# Reading a minibinder's interface with alpha-ketoglutarate decarboxylase

The target, alpha-ketoglutarate decarboxylase from Pseudomonadota (possibly one domain): MKLTSWIRQGVKRVVMCSGKVYYDLLEQRRKNDQKDVAIVRIEQLYPFPHQAMQEVLKQYAHVHDFVWCQEEPLNQGAWYCSQHHFREVIPFGSALRYAGRPASASPAVGYMSVHQKQQQDLVNDALNVD

The starting 76-residue binder: QHHHPLIMVVDPLDPPNPQVVRLLEVIRQAARRARNLGRSPAGRRRFRRIIDEAAEEVGMSLAEAREVAEERLRLQ

Predicted structure:
């Protein structure tokens, strides 16, 4: 057994994401000194990379807790259009849930402090395995 | 935007290694600019060349760079 396969067996959750929220997740995981959440960045969602995702997720076959993380409101990001693809590639019977901003008719949040709080909240939600 | 042929995985136990971080960034940027990257034999050979060139740029051995890339990256 390779040393890296032993390390992967300690992972309890896989967080999937696209775009720059990846860096927020990395930074917060580092600050938390977390070793139980893997972060998978998908560079291009269209067409969805089924084969590549299946190859990546084989190393997490023991994981049953999957999160899609996005910065966009629920109705304006990839969750609505790609959720079925995520379900097709994660292990059968796994939990799949959303960490991101709630649905909104207006993408603009009026205050920077509210925007920053929402950003921190969605990152914490994605990483909190409790 | 054109094809982004990579999925990046960050292992939660990976320590912050500046050389590995630079390697992966160089590979990612080269892959964004490359044409005809993919899962075909020719695309995989081109991906290997990108890895080897990135290793040389950051001063990492080819063997280590290939191992890191195989762990962290997948072609779409």
């Amino acid at each position: 057994m390779k040393l890296t396969s032993w390390i992967r067996q300690g992972v309890k959750r896989v967080v999937m994401c696209s775009g720059k929220v990846y860096y927020d997740l990395l930074e917060q995981r580092r600050k938390n000194d977390q070793k139980d959440v893997a972060i998978v960045r998908i560079e291009q969602l269209y067409p969805f990379p089924h084969q590549a995702m299946q190859e990546v997720l084989k190393q997490y076959a023991h994981v049953h807790d999957f999160v899609w993380c996005q910065e966009e409101p629920l109705n304006q990001g990839a969750w609505y259009c790609s959720q079925h693809h995520f379900r097709e590639v994660i292990p059968f019977g796994s939990a799949l849930r959303y960490a991101g901003r709630p649905a909104s008719a207006s993408p603009a949040v009026g205050y920077m402090s509210v925007h920053q709080k929402q950003q921190q909240d969605l990152v914490n939600d994605a990483l909190n395995v409790d | 935007q054109h094809h982004h042929p990579l999925i990046m995985v960050v292992d939660p136990l990976d320590p912050p290694n500046p050389q590995v971080v630079r390697l992966l960034e160089v590979i990612r940027q080269a892959a964004r600019r490359a044409r005809n990257l993919g899962r075909s034999p020719a695309g995989r050979r081109r991906f290997r060349r990108i890895i080897d060139e990135a290793a040389e740029e950051v001063g990492m051995s080819l063997a280590e760079a290939r191992e890191v890339a195989e762990e962290r990256l997948r072609l779409q």

The site combines an exposed strand with flanking helices. The binder's first strand pairs with the backbone of target Ile39 and Arg41. Its side chains meet target Pro49, Ala52, Met53, Val56 and Tyr60 on one side, and Tyr22 and Leu26 on the other.

All structures and outcomes here come from computation, not measurement. Each mutant edits the incumbent, the best binder so far, and its edits carry forward only if it takes the incumbent's place.

## Methionine 8 to leucine, glutamate 71 to arginine

Problem: What follows from editing the first strand and third helix together?

Solution: The pair is predicted to weaken binding. Binder Met8 lay against target Tyr22 and paired with Arg41's backbone, while binder Glu71 bonded to target Thr4 and Arg8. The mutant cannot be placed reliably, and neither edit can be singled out.

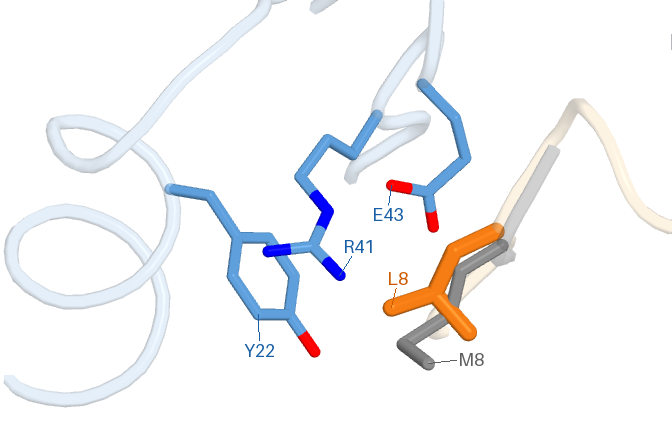
Methionine 8 to leucine near target Tyr22, Arg41 and Glu43, with the old side chain gray, the new orange and target residues blue. Each close-up shows one of several predicted models, with close polar atoms joined by dashes; the text follows the consensus of the predictions, so the two can differ.

## Methionine 8 to phenylalanine

Problem: How does an aromatic ring fare at this strand position?

Solution: It is predicted to weaken binding. No dependable pose emerges, so the space beside target Tyr22 may suit flexible, unbranched methionine better.

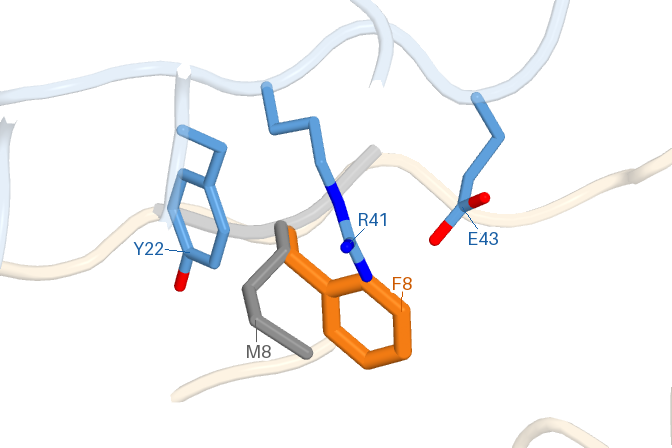
Methionine 8 to phenylalanine near target Tyr22, Arg41 and Glu43.

## Histidine 3 to serine

Problem: Does a smaller residue in the opening loop matter?

Solution: Predicted binding is essentially unchanged. Serine gives up histidine's hydrogen bond to target Gln44, which appears dispensable.

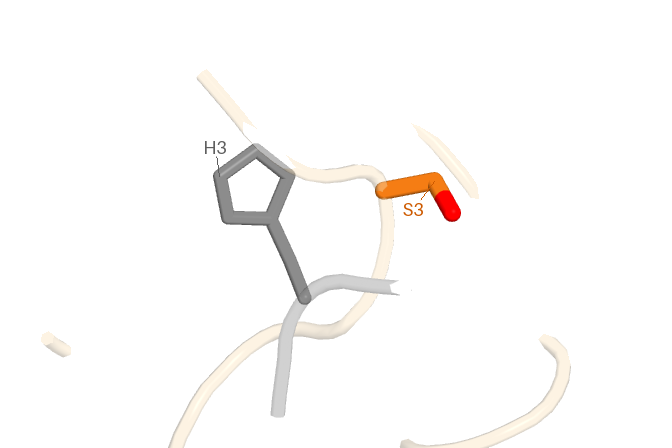
Histidine 3 to serine, with the old binder overlaid on the new pose.

## Leucine 6 to valine, arginine 28 to histidine

Problem: What does shortening side chains in the first strand and first helix do?

Solution: Together the edits are predicted to weaken binding. Binder Leu6 grazed target Glu43, and binder Arg28 sat near the like-charged target Arg41. Easing that repulsion sounds helpful, but the mutant's pose is uncertain and the old contacts do not explain the loss.

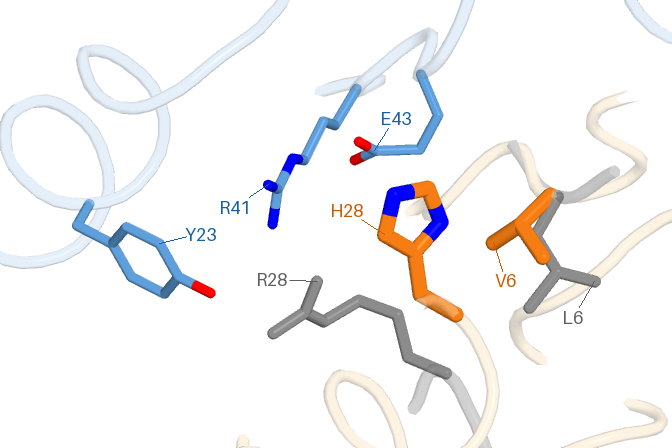
Arginine 28 to histidine and leucine 6 to valine near target Tyr23, Arg41 and Glu43.

## Proline 5 to threonine, valine 21 to aspartate

Problem: What about a hydroxyl in the first strand and an acid in the first helix?

Solution: This mutant is predicted to strengthen binding greatly and becomes the incumbent. Neither old residue held a steady contact. Now binder Thr5 rests on target Gln44, and binder Asp21 forms a salt bridge with target Arg30. Binder Pro16 and Arg32 also settle against target Arg30 and Glu43, respectively. Charge pairing may help, as may removing proline from a strand, but their shares cannot be separated.

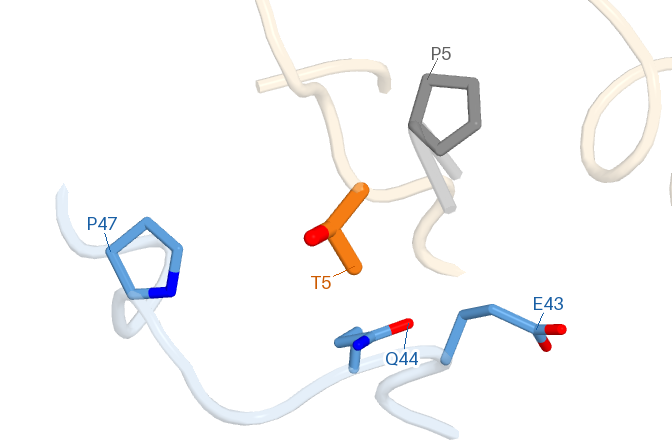
Proline 5 to threonine near target Glu43, Gln44 and Pro47.

## Glutamate 71 to tryptophan

Problem: How does the third helix take a large aromatic residue?

Solution: The edit is predicted to weaken binding severely. Glutamate only brushed target Lys2, Leu3 and Arg8, and the mutant has no reliable placement. The bulky ring may not fit this edge.

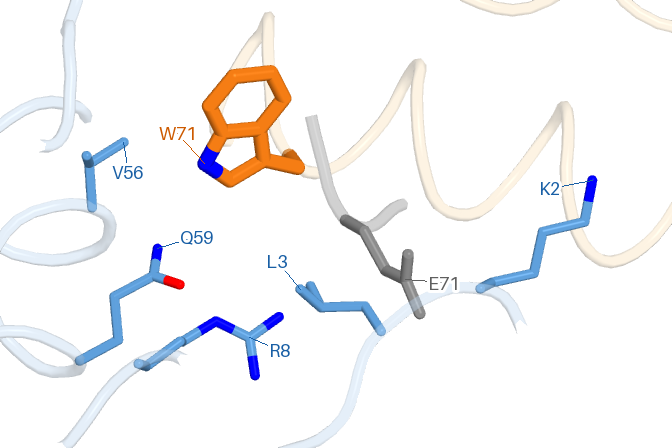
Glutamate 71 to tryptophan, overlaid on the earlier pose near target Lys2, Leu3 and Arg8.

## Proline 16 to glutamine, glutamate 67 to glycine

Problem: What happens with more flexible residues in the loop after the first strand and in the third helix?

Solution: Binding is predicted to weaken sharply. Binder Pro16 leaned on target Arg30, while binder Glu67 had no lasting contact. Either edit could loosen the binder's shape, but there is no trustworthy pose to consult.

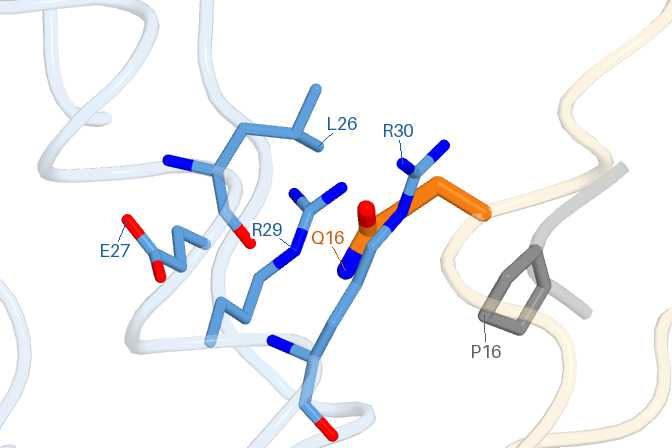
Proline 16 to glutamine, overlaid on the earlier pose near target Leu26, Arg29 and Arg30.

## Arginine 74 to valine

Problem: What comes of trading charge for a small hydrophobic residue in the second strand?

Solution: The trade is predicted to strengthen binding, giving a new incumbent. Arginine formed a salt bridge with target Glu55 and touched Val56. Valine loses the bridge but nestles against target Ala52 and Val56, and binder Ile7 now reaches that Val56 too. Nonpolar packing seems worth more here than the ion pair.

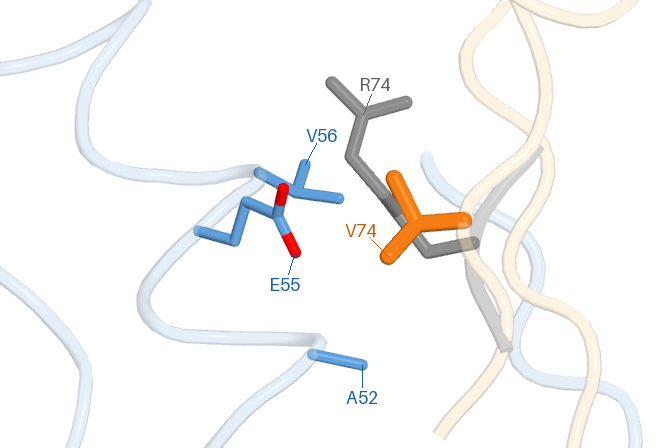
Arginine 74 to valine near target Ala52, Glu55 and Val56.

## Proline 16 to aspartate, glutamate 25 to phenylalanine

Problem: How does an acid in the loop combine with a ring in the first helix?

Solution: The combination is predicted to weaken binding greatly. Binder Asp16 keeps proline's contact with target Arg30 and adds a salt bridge, but binder Phe25 loses glutamate's hydrogen bond to target Tyr23. Binder Thr5 also loses its bond to target Gln44. Either edit could be responsible.

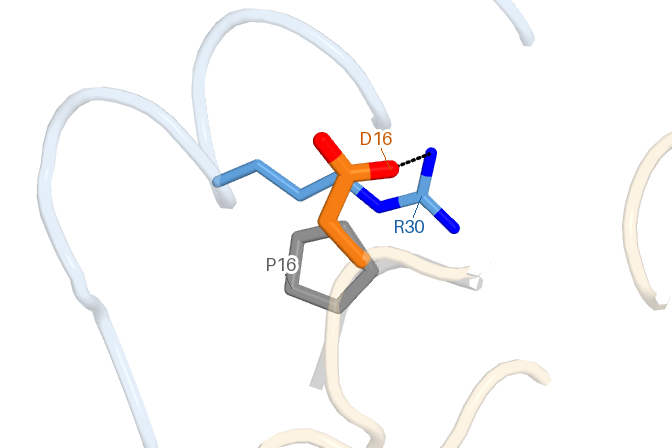
Proline 16 to aspartate beside target Arg30.

## Valine 10 to aspartate

Problem: What if a hydrophobic position in the first strand becomes acidic?

Solution: Binding is predicted to strengthen, and this mutant takes over as incumbent. Valine lay against target Tyr22 and Arg29. Aspartate retains the backbone hydrogen bonds to target Arg29 and Ile39, touches Leu26, and forms salt bridges with Arg29 and Arg30. These neighboring positive charges probably explain why an acid suits the spot. Binder Asp11 also gains a hydrogen bond to target Tyr60.

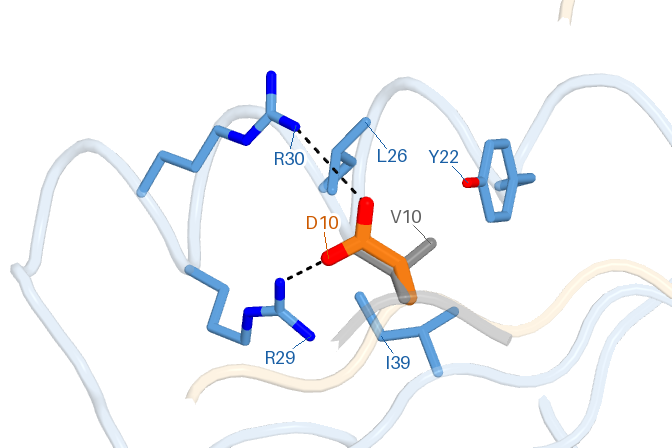
Valine 10 to aspartate near target Leu26, Arg29, Arg30 and Ile39.

## Glutamate 71 to arginine

Problem: What does this charge reversal in the third helix do alone?

Solution: It leaves predicted binding about level. Glutamate now only skims target Met1, and arginine finds no steady partner. This hints that leucine caused the first mutant's loss, although binder Glu71 was more engaged in that background.

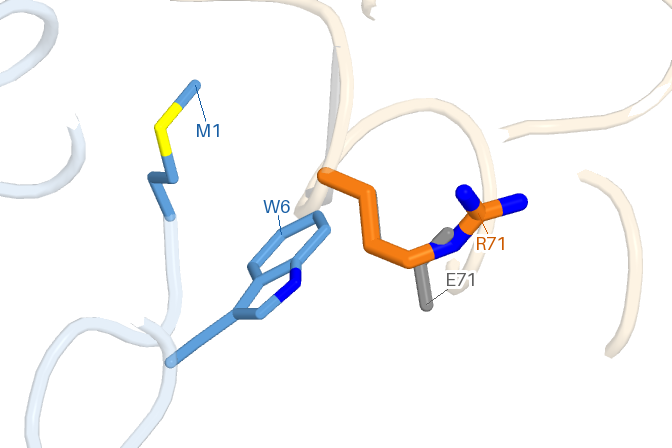
Glutamate 71 to arginine near target Met1 and Trp6.

## Proline 16 to glycine

Problem: How does the loop respond to the smallest residue?

Solution: Glycine is predicted to weaken binding substantially. It scarcely reaches target Arg30, where proline rested, and binder Asp10 loses its bridge to that arginine. Proline's rigidity may hold nearby contacts in place.

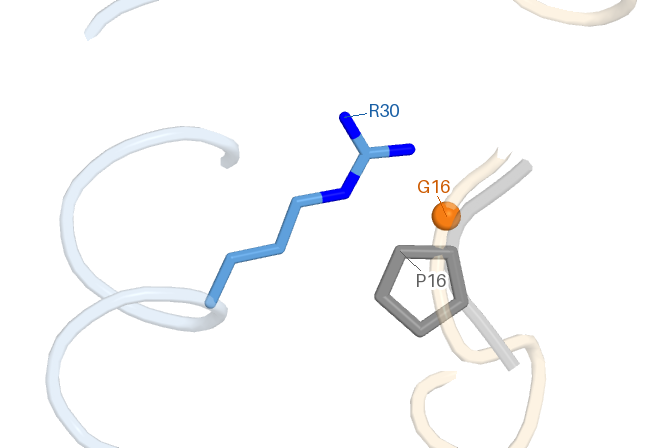
Proline 16 to glycine beside target Arg30.

## Isoleucine 7 to arginine, arginine 72 to asparagine

Problem: What if the first strand gains a positive charge while the third helix loses one?

Solution: The edits are predicted to weaken binding drastically. Binder Ile7 sat among target Pro49, Ala52, Met53 and Val56, whereas binder Arg72 merely grazed target Met1 and Tyr22. Charge in that nonpolar patch is the likelier cause, though paired edits and an unresolved pose leave this open.

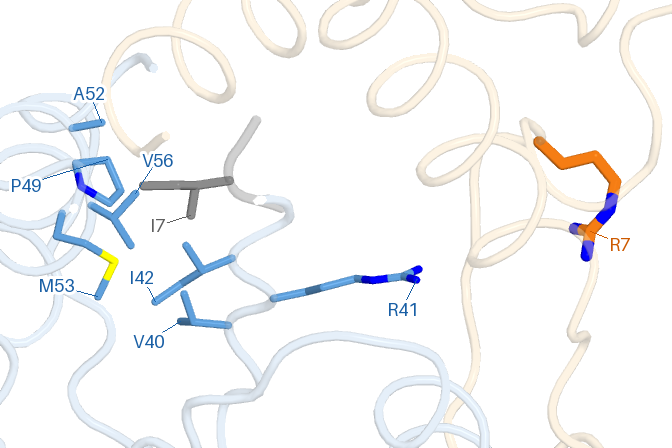
Isoleucine 7 to arginine, overlaid on the earlier pose near target Pro49, Ala52, Met53 and Val56.

## Glutamate 71 to aspartate

Problem: Does the length of this helical acid matter?

Solution: Predicted binding hardly moves. Only a faint contact with target Met1 disappears. With arginine also tolerated, tryptophan's penalty looks more like a matter of bulk than of charge.

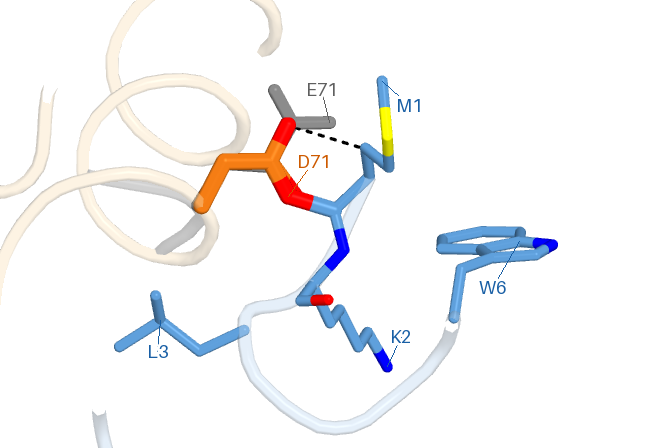
Glutamate 71 to aspartate near target Met1, Lys2, Leu3 and Trp6.

## Aspartate 11 to alanine

Problem: What follows from removing the acid just past the first strand?

Solution: Its removal is predicted to weaken binding greatly. Aspartate made a salt bridge with target Arg8 and a hydrogen bond to Tyr60, while alanine offers only a backbone bond to target Arg29. Binder Asp10 also loses its bridge to target Arg30, suggesting that the removed acid anchored this stretch.

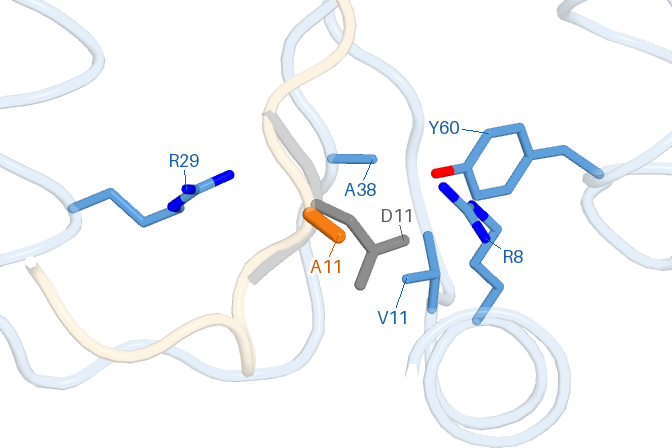
Aspartate 11 to alanine near target Arg8, Arg29 and Tyr60.

## Proline 16 to aspartate

Problem: How does this loop edit fare by itself?

Solution: It is predicted to weaken binding. Aspartate touches target Arg30 as proline did and adds a salt bridge, so those contacts do not explain the loss. Every replacement tried here fits the inference that proline's backbone constraint matters.

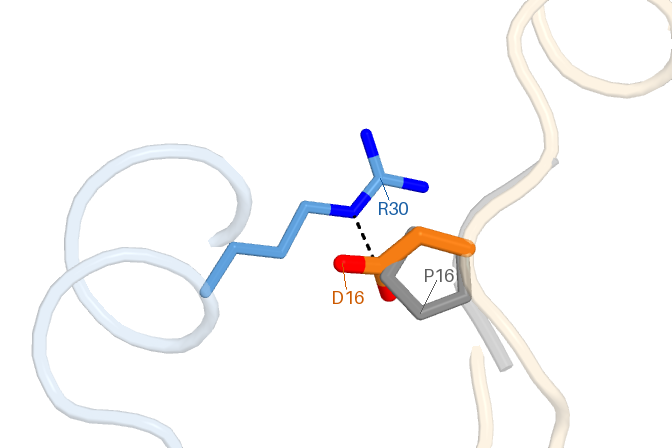
Proline 16 to aspartate next to target Arg30.

## Glutamate 70 to arginine

Problem: What does reversing another charge in the third helix do?

Solution: The prediction stays about the same. Glutamate lay against target Lys2 and arginine makes no consistent contact, so that interaction probably contributes little.

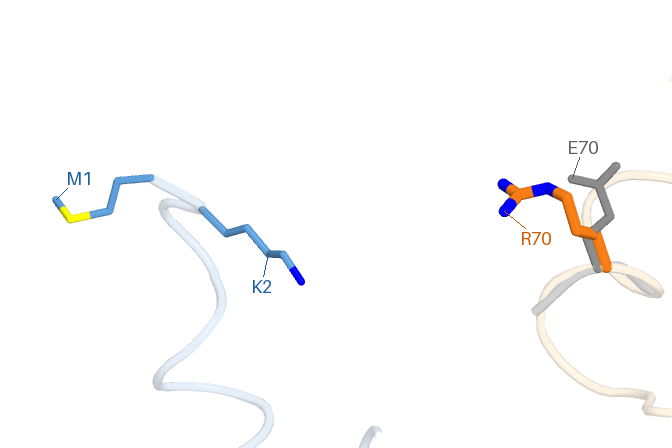
Glutamate 70 to arginine near target Met1 and Lys2.

## Aspartate 10 to glutamine, glutamine 76 to leucine

Problem: What about a neutral amide in the first strand and a hydrophobic end to the second?

Solution: This pair is predicted to weaken binding steeply. Binder Gln10 keeps the backbone bonds and gains a hydrogen bond to target Tyr22, but forfeits the bridges to Arg29 and Arg30. Binder Leu76 still touches target Ala52 but lacks glutamine's hydrogen bonds to the backbone of target Gln51 and Ala52. Both losses plausibly contribute.

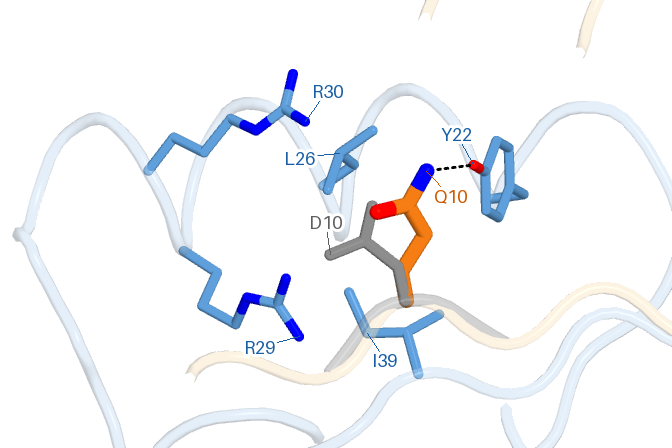
Aspartate 10 to glutamine near target Tyr22, Arg29 and Arg30.

## What the target wants

The best design in the series: QHHHTLIMVDDPLDPPNPQVDRLLEVIRQAARRARNLGRSPAGRRRFRRIIDEAAEEVGMSLAEAREVAEERLVLQ

It carries proline 5 to threonine, valine 10 to aspartate, valine 21 to aspartate and arginine 74 to valine. Together these are predicted to strengthen binding greatly over the start, with a confidently modelled interface.

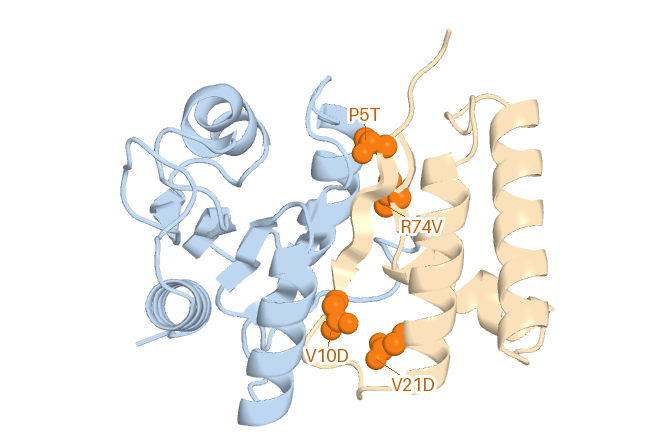
The whole final complex, with the target pale blue, the binder pale orange and side chains that differ from the start as orange spheres.

The predictions favor a binder strand whose positions 6, 8 and 10 pair with the backbone of target Glu43, Arg41 and Ile39, with methionine preferred at 8. On one side, they favor compact hydrophobic residues, binder Ile7, Val9 and Val74, around target Val56. Near the target's arginines they favor acids: binder Asp10 for target Arg29 and Arg30, binder Asp11 for target Arg8, and probably binder Asp21 for target Arg30.

They also favor proline at binder position 16, even over an added salt bridge. Polar binder Thr5, Glu25 and Gln76 look useful, though each is tested only in a pair. Binder positions 3, 70 and 71 tolerate the polar swaps tried. The changes to avoid are a looser loop, loss of the central acids, aromatic bulk at 8 or 71 and, probably, charge at 7.